# Designing a minibinder for a DJ-1/PfpI family protein

The target is a DJ-1/PfpI family protein from Sphingomonadales.

Target sequence: MTQIAFLLFPGLTQLDLTGPAQFLSRMPGAKVDLVWKDRQPVMTDAGFAIVPTATFEEICSADVLCVPGGLGVSEVMEDDAAMAWVRAIGGQAAWVTSVCTGSLVLGAAGLLDGYRATTHWAWHH

Starting binder sequence: EEEEEEEEEEEEEEADEEEEEAEFMDAAIMILGVASEALGGSGFSFNVVRKRKISIAQLRRAARRLIRYFPDEFGRELAALLAVALAKLERQQ

This is the structural model for those sequences.
């Protein structure tokens, strides 16, 4: 079984999550989880909500971390619980991935240091 | 004694299955990266920040097995994308 954990957060761009999640969920032995603080519906940027499949407390490790983008990334970067979870999963995941602006969350978590710190976001500075 | 042999065989089979599934996921992640660059372009960018160490030979083997796992139209789409991904990786060698 390969555990794929997507960070689900208010204001994410739904396609950034649902596109990769649909594809990866088809892989043999894949288990996709959409993870947030609780199991209440999370409003996306598309005017509809997605229900988390698990909470931060239930998902303690994963083989793949994926952080979608969206206007809500700025709020995530200030959210201690979300950032603590991202750091914990990203520190042990075999694959650390993002879509669009989701890389900003990874940067704030320190998951880009020493590997891609100068490649993707250097041009923002 | 016989129980020990059965447990060892089961552990080996589980390890082989888990390694196979991990290799399938490796191929899938690489496909997403290539598809994002080739098809999505400006509006959709899938980034791989940290990747598991895997040789091109291991990835090619996993990819062939993954494509055969899906003999339908989905498998044909996978084959097309993966051929592009592998060709790019081989040129970078």

All structures and binding outcomes here are computer predictions, not measurements.

## The target helix around F23

Q: How would you characterise the binding outcome of the binder mutations L32→I and F74→Y?

A: Predicted binding is impaired. In the binder's first helix, I32 keeps the leucine's contacts with target P20, F23 and L24. In its third helix, Y74 loses the phenylalanine's packing against target F23, R26 and M27. The added hydroxyl may suit this largely nonpolar patch poorly, though the two mutations are not separated. The starting design remains the parent.

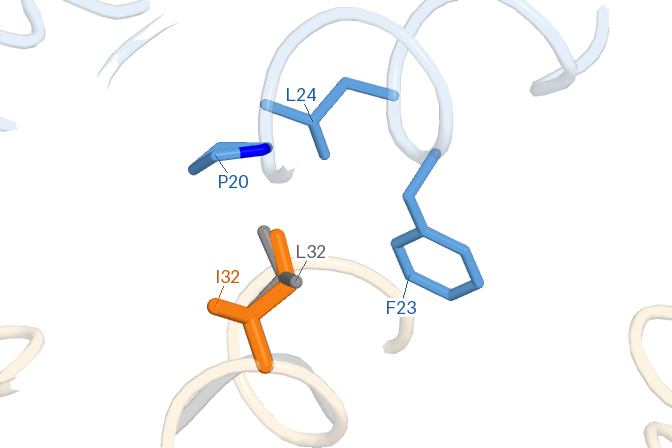
L32→I beside target P20, F23 and L24, with the old side chain gray, the new one orange and target residues blue. These views use one predicted model apiece and draw its polar contacts as dashes; some don't hold up in repeat predictions, and the text doesn't count them.

Q: In what direction, if any, would A28→V with F44→W move binding?

A: Sharply downward in the prediction, with no reliable bound arrangement. In the parent, A28 on the first helix rests against target F23 and M27, and the loop residue F44 against target P20 and V99. Both replacements are bulkier, so crowding at either site is plausible.

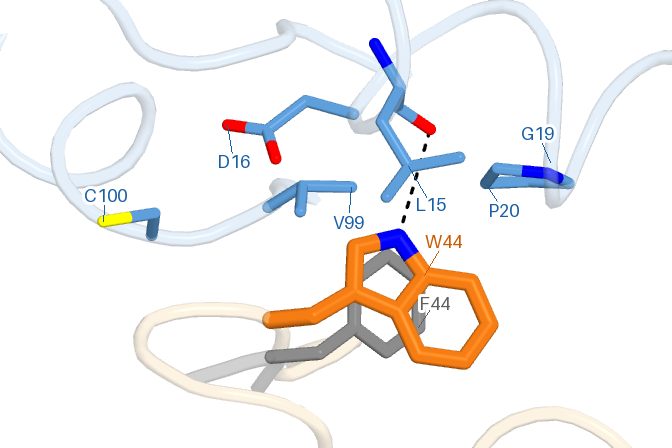
F44→W with target L15, D16, G19, P20, V99 and C100.

## The target strand and the loop around P28

Q: Would you keep or drop the candidate carrying R50→F and Y69→T?

A: Drop it; predicted binding suffers. R50, on the binder's strand, hydrogen-bonds to the backbones of target G90 and V96. F50 loses both bonds and lies against target W95 and W121 instead. On the second helix, the shorter T69 hardly reaches target P28. The new aromatic packing apparently cannot repay the combined losses.

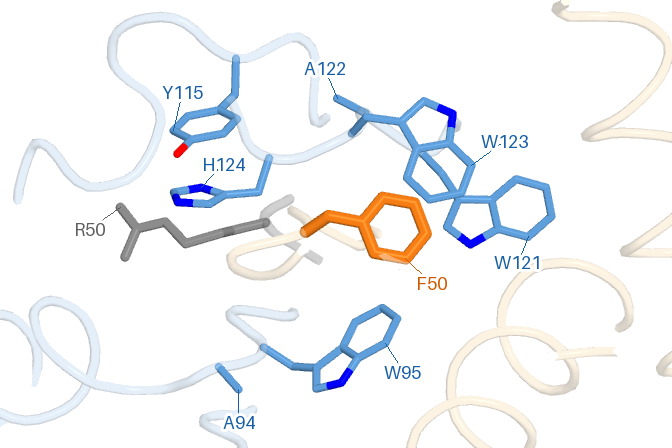
R50→F among target residues including A94, W95, Y115 and W121.

Q: What does F70→R do to the strength of the complex?

A: It weakens the modelled complex. The binder's loop residue F70 covers target R26, M27 and P28. Arginine gives up that packing and puts a positive charge near target R26, so repulsion probably adds to the cost.

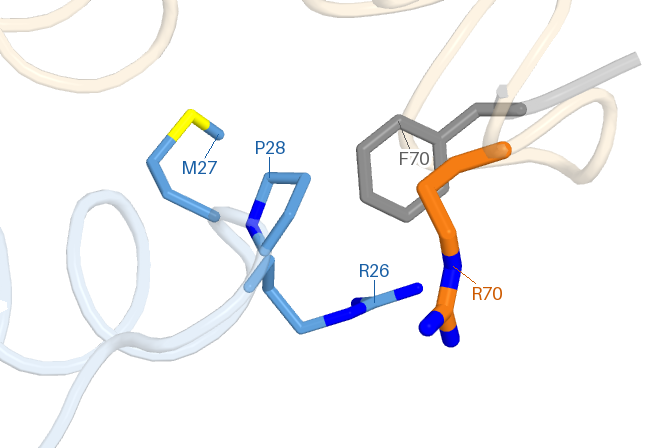
F70→R next to target R26, M27 and P28.

Q: Is a candidate with E21→R, V49→A and R52→Q likely to gain or lose affinity?

A: It is predicted to lose affinity. On the first helix, R21 still touches target P28 but lacks the glutamate's hydrogen bond to the target M1 backbone. On the strand, A49 keeps its backbone bond to target V96 but no longer reaches target L106, L112 or Y115. In the following loop, Q52 lets go of target A94 and W95. Any of these losses could contribute.

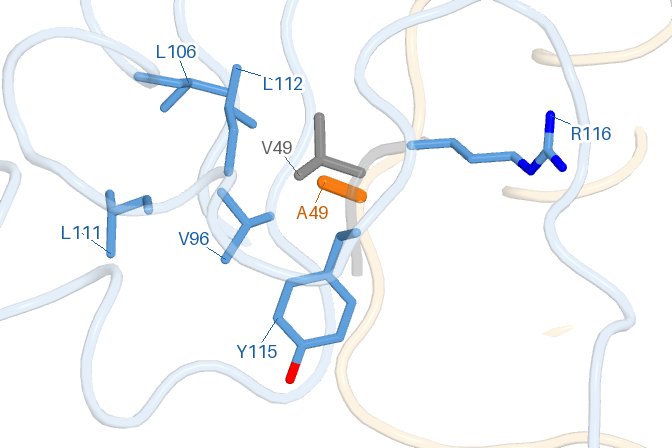
V49→A facing target residues including V96, L106, L112 and Y115.

Q: Is binding increased, decreased or unchanged by Y69→R?

A: Increased, according to the prediction, and this candidate becomes the parent. The tyrosine packs against target P28, whereas arginine only grazes it, and binder F70 also loses contact with that proline. The contacts do not explain the gain.

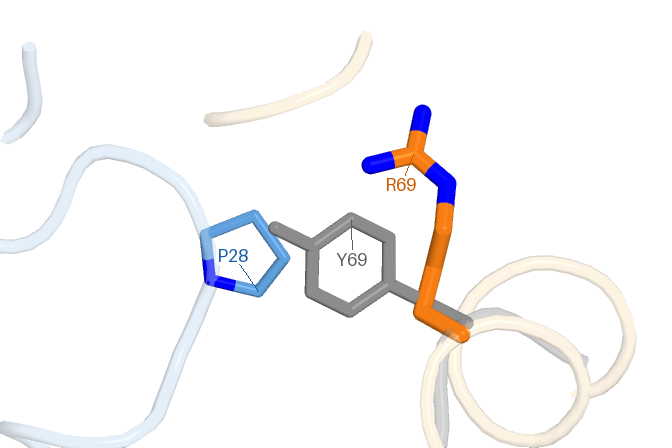
Y69→R near target P28.

## The binder's strand, its loop and the first helix

Q: How would you characterise the binding outcome of K53→P?

A: Modelled binding is impaired, although binder F70 regains target P28. Neither lysine nor proline at this loop position makes lasting contact with the target. Proline restricts the backbone and might disturb the neighbouring strand, but the contacts offer no clear cause.

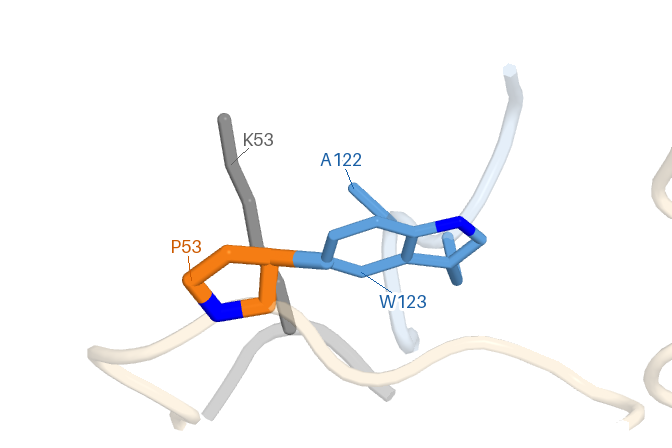
K53→P with target A122 and W123.

Q: Which way, if any, would L32→E, F46→W and R52→K move binding?

A: Far downward; the prediction finds no dependable pose. In the parent, L32 meets target F23 and L24, the strand residue F46 meets target T97, and R52 meets target A94 and W95. Burying a charge at 32 or forcing a larger ring in at 46 could be costly, but neither is tested alone.

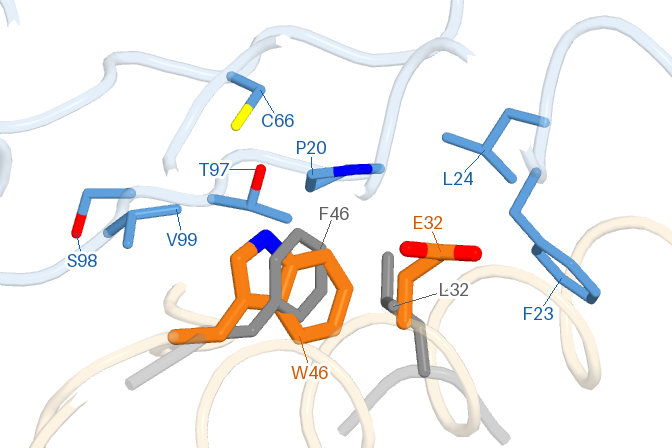
F46→W and L32→E among target residues including P20, F23, L24 and T97.

Q: Would you keep or drop the candidate with L32→Y and K51→R?

A: Keep it as the new parent; predicted binding improves. Y32 packs against target P20 and F23, where leucine touches F23 and L24. R51, just past the strand, stays on target W95 as lysine does. An aromatic ring suits proline and phenylalanine neighbours, and arginine's flat charged tip can stack on tryptophan, so either mutation may help.

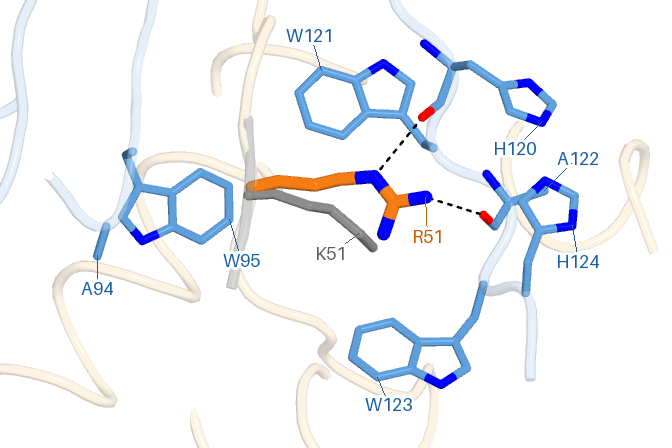
K51→R among target residues including A94, W95 and W121.

## Around target W95 and W121

Q: What do E37→D and F74→Y do to the strength of the complex?

A: They weaken it in the model. E37, on the first helix, hydrogen-bonds to target W121, and the shorter aspartate loses that bond. Y74 keeps target R26 and M27 but loses F23. Both candidates with Y74 lose this ring contact and fare worse, though each also carries another mutation.

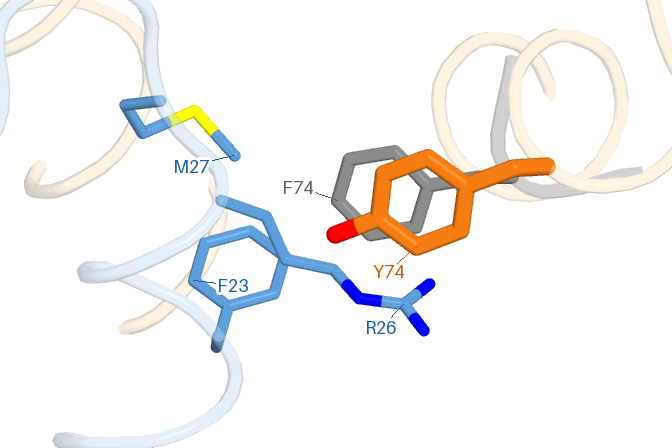
F74→Y beside target F23, R26 and M27.

Q: Is a candidate with I29→M and M30→Y likely to gain or lose affinity?

A: A loss is predicted. Both positions lie on the first helix. M29 retains target V64 and W95 and adds L24. M30 packs against target W95 and W121, while Y30 only brushes W121.

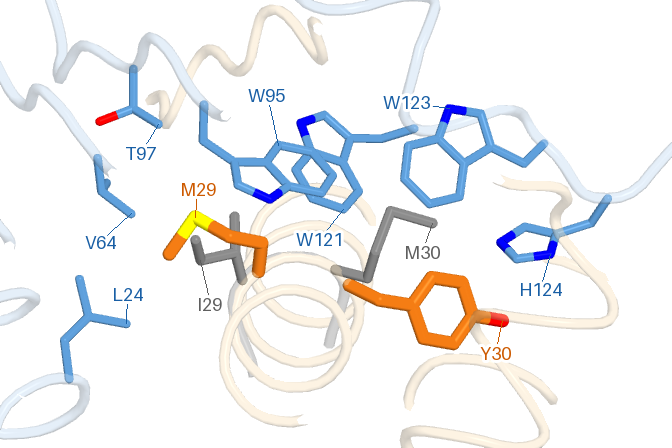
I29→M and M30→Y among target residues including L24, V64, W95 and W121.

Q: Is binding increased, decreased or unchanged by M30→Y alone?

A: Greatly decreased in the prediction. Y30 makes no stable contact with the target, suggesting that flexible methionine fits against the two tryptophans in a way a rigid ring cannot. The milder loss in the previous candidate implies that I29→M partly compensates, but does not show that it would help alone.

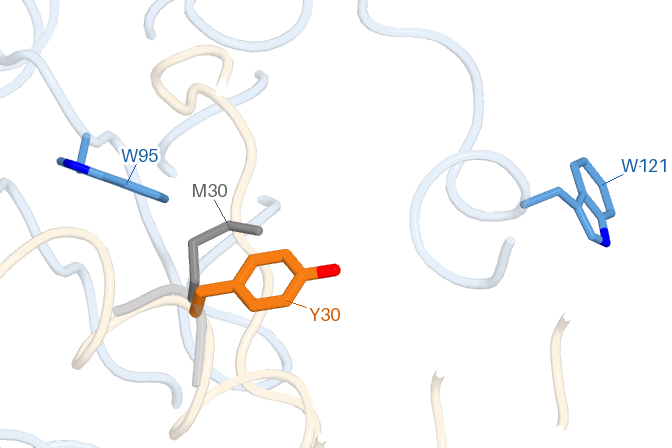
M30→Y with target W95 and W121.

## The target's N-terminus

Q: How would you characterise the binding outcome of A22→S?

A: Predicted binding is essentially unchanged, and the parent stays. Both small side chains only skim target T2 from the first helix, so the hydroxyl seems to add little. Binder R50 loses a hydrogen bond to the target A93 backbone without evident cost.

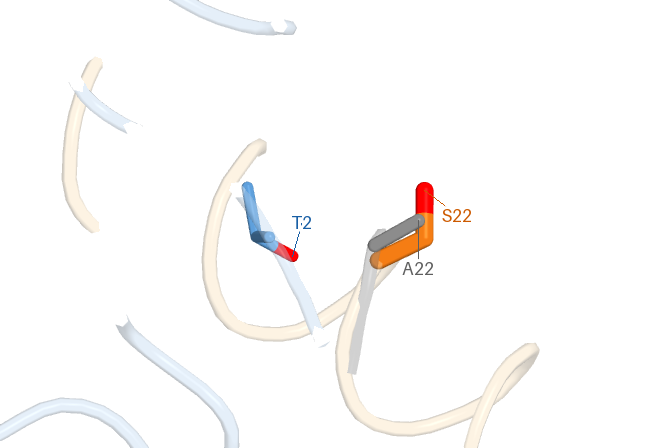
A22→S near target T2.

Q: In what direction, if any, would A22→P with L81→M move binding?

A: Downward, as modelled. On the third helix, M81 touches target F23 just as leucine does. P22 loses the faint contact with target T2, and neighbouring binder E21 loses target M1, P28 and G29. Proline may distort the helix here, although its effect is not isolated.

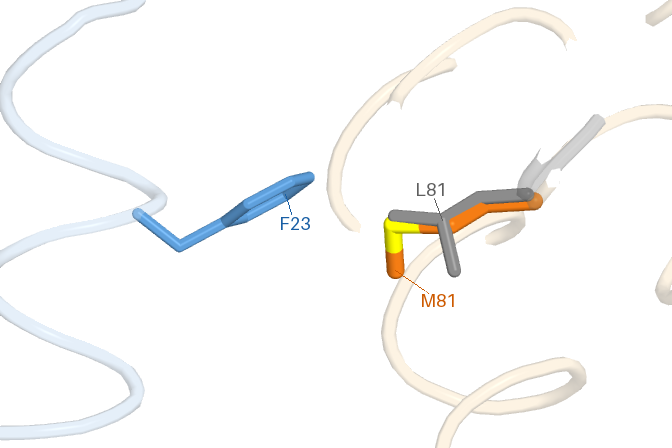
L81→M beside target F23.

Q: Would you keep or drop the A22→I candidate?

A: Drop it; computed binding suffers. The binder shifts on the target, and I22 holds no contact. Binder E21 again loses target M1, P28 and G29, while binder M25 picks up target D63 and V64. Given that serine is tolerated, position 22 appears to need a small residue that leaves the helix undisturbed.

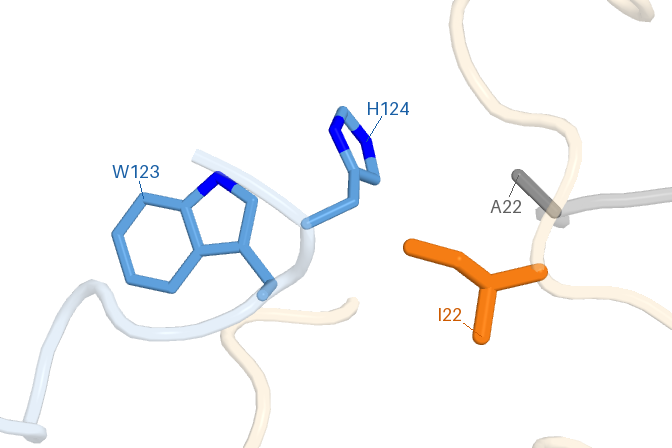
A22→I, with the old binder laid onto the new pose and target W123 and H124 drawn.

## The patch around target L106 and L112

Q: What do V49→Y, L78→I and L82→A do to the strength of the complex?

A: They strengthen the predicted complex, and the candidate becomes the parent. Y49 preserves the backbone bond to target V96 and the packing on L106 and L112. It trades packing on target V96 and Y115 for T97 and A117, and adds a hydrogen bond to target S98. On the third helix, I78 keeps target F23, and position 82 has no lasting contact before or after. Tyrosine's reach and hydroxyl make it the likeliest contributor, though it is not tested alone.

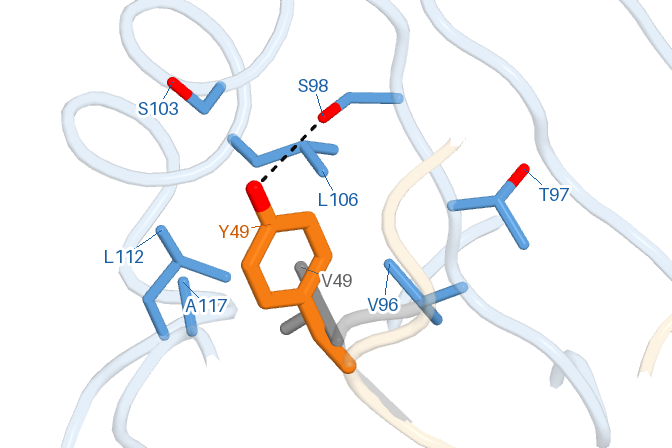
V49→Y among target V96, T97, S98, S103, L106, L112 and A117.

## The complex as a whole

That last candidate is the best overall, carrying L32→Y, V49→Y, K51→R, Y69→R, L78→I and L82→A. It is predicted to bind far better than the starting design, with a confidently modelled interface.

Final binder sequence: EEEEEEEEEEEEEEADEEEEEAEFMDAAIMIYGVASEALGGSGFSFNVYRRRKISIAQLRRAARRLIRRFPDEFGREIAALAAVALAKLERQQ

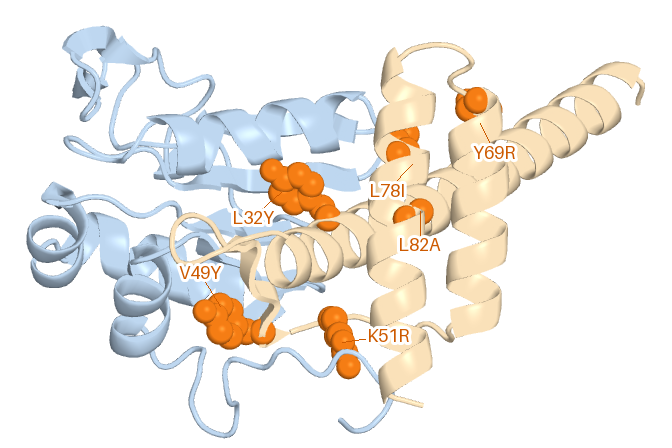
The whole final complex, with the target pale blue, the binder pale orange and side chains that differ from the start as orange spheres.

## What this target wants from a binder

The predictions favor a binder strand that pairs with the target's own, with binder positions 47, 49 and 50 making backbone hydrogen bonds to target S98 and V96. The best design places tyrosine at 49 to cover target L106 and L112, arginine at 50 to bond with the target backbone at G90 and A93, and arginine at 51 against target W95 and W121.

They also favor nonpolar and aromatic cover for the target surface from P20 to P28, supplied by binder Y32, F46, F70, F74, I78 and L81. Binder M30 suits the target's tryptophan pair, and a small residue at 22 appears to let binder E21 reach the target's N-terminus. Arginine is preferred to tyrosine at 69, for reasons the contacts leave open.

Single mutations argue against tyrosine at binder position 30, isoleucine at 22, proline at 53 and arginine at 70, beside target R26. Extra bulk at 28, 44 or 46, a negative charge at 32, tyrosine at 74 and shorter side chains at 37 or 49 also look unfavorable in the predictions, but that evidence comes only from combined mutations.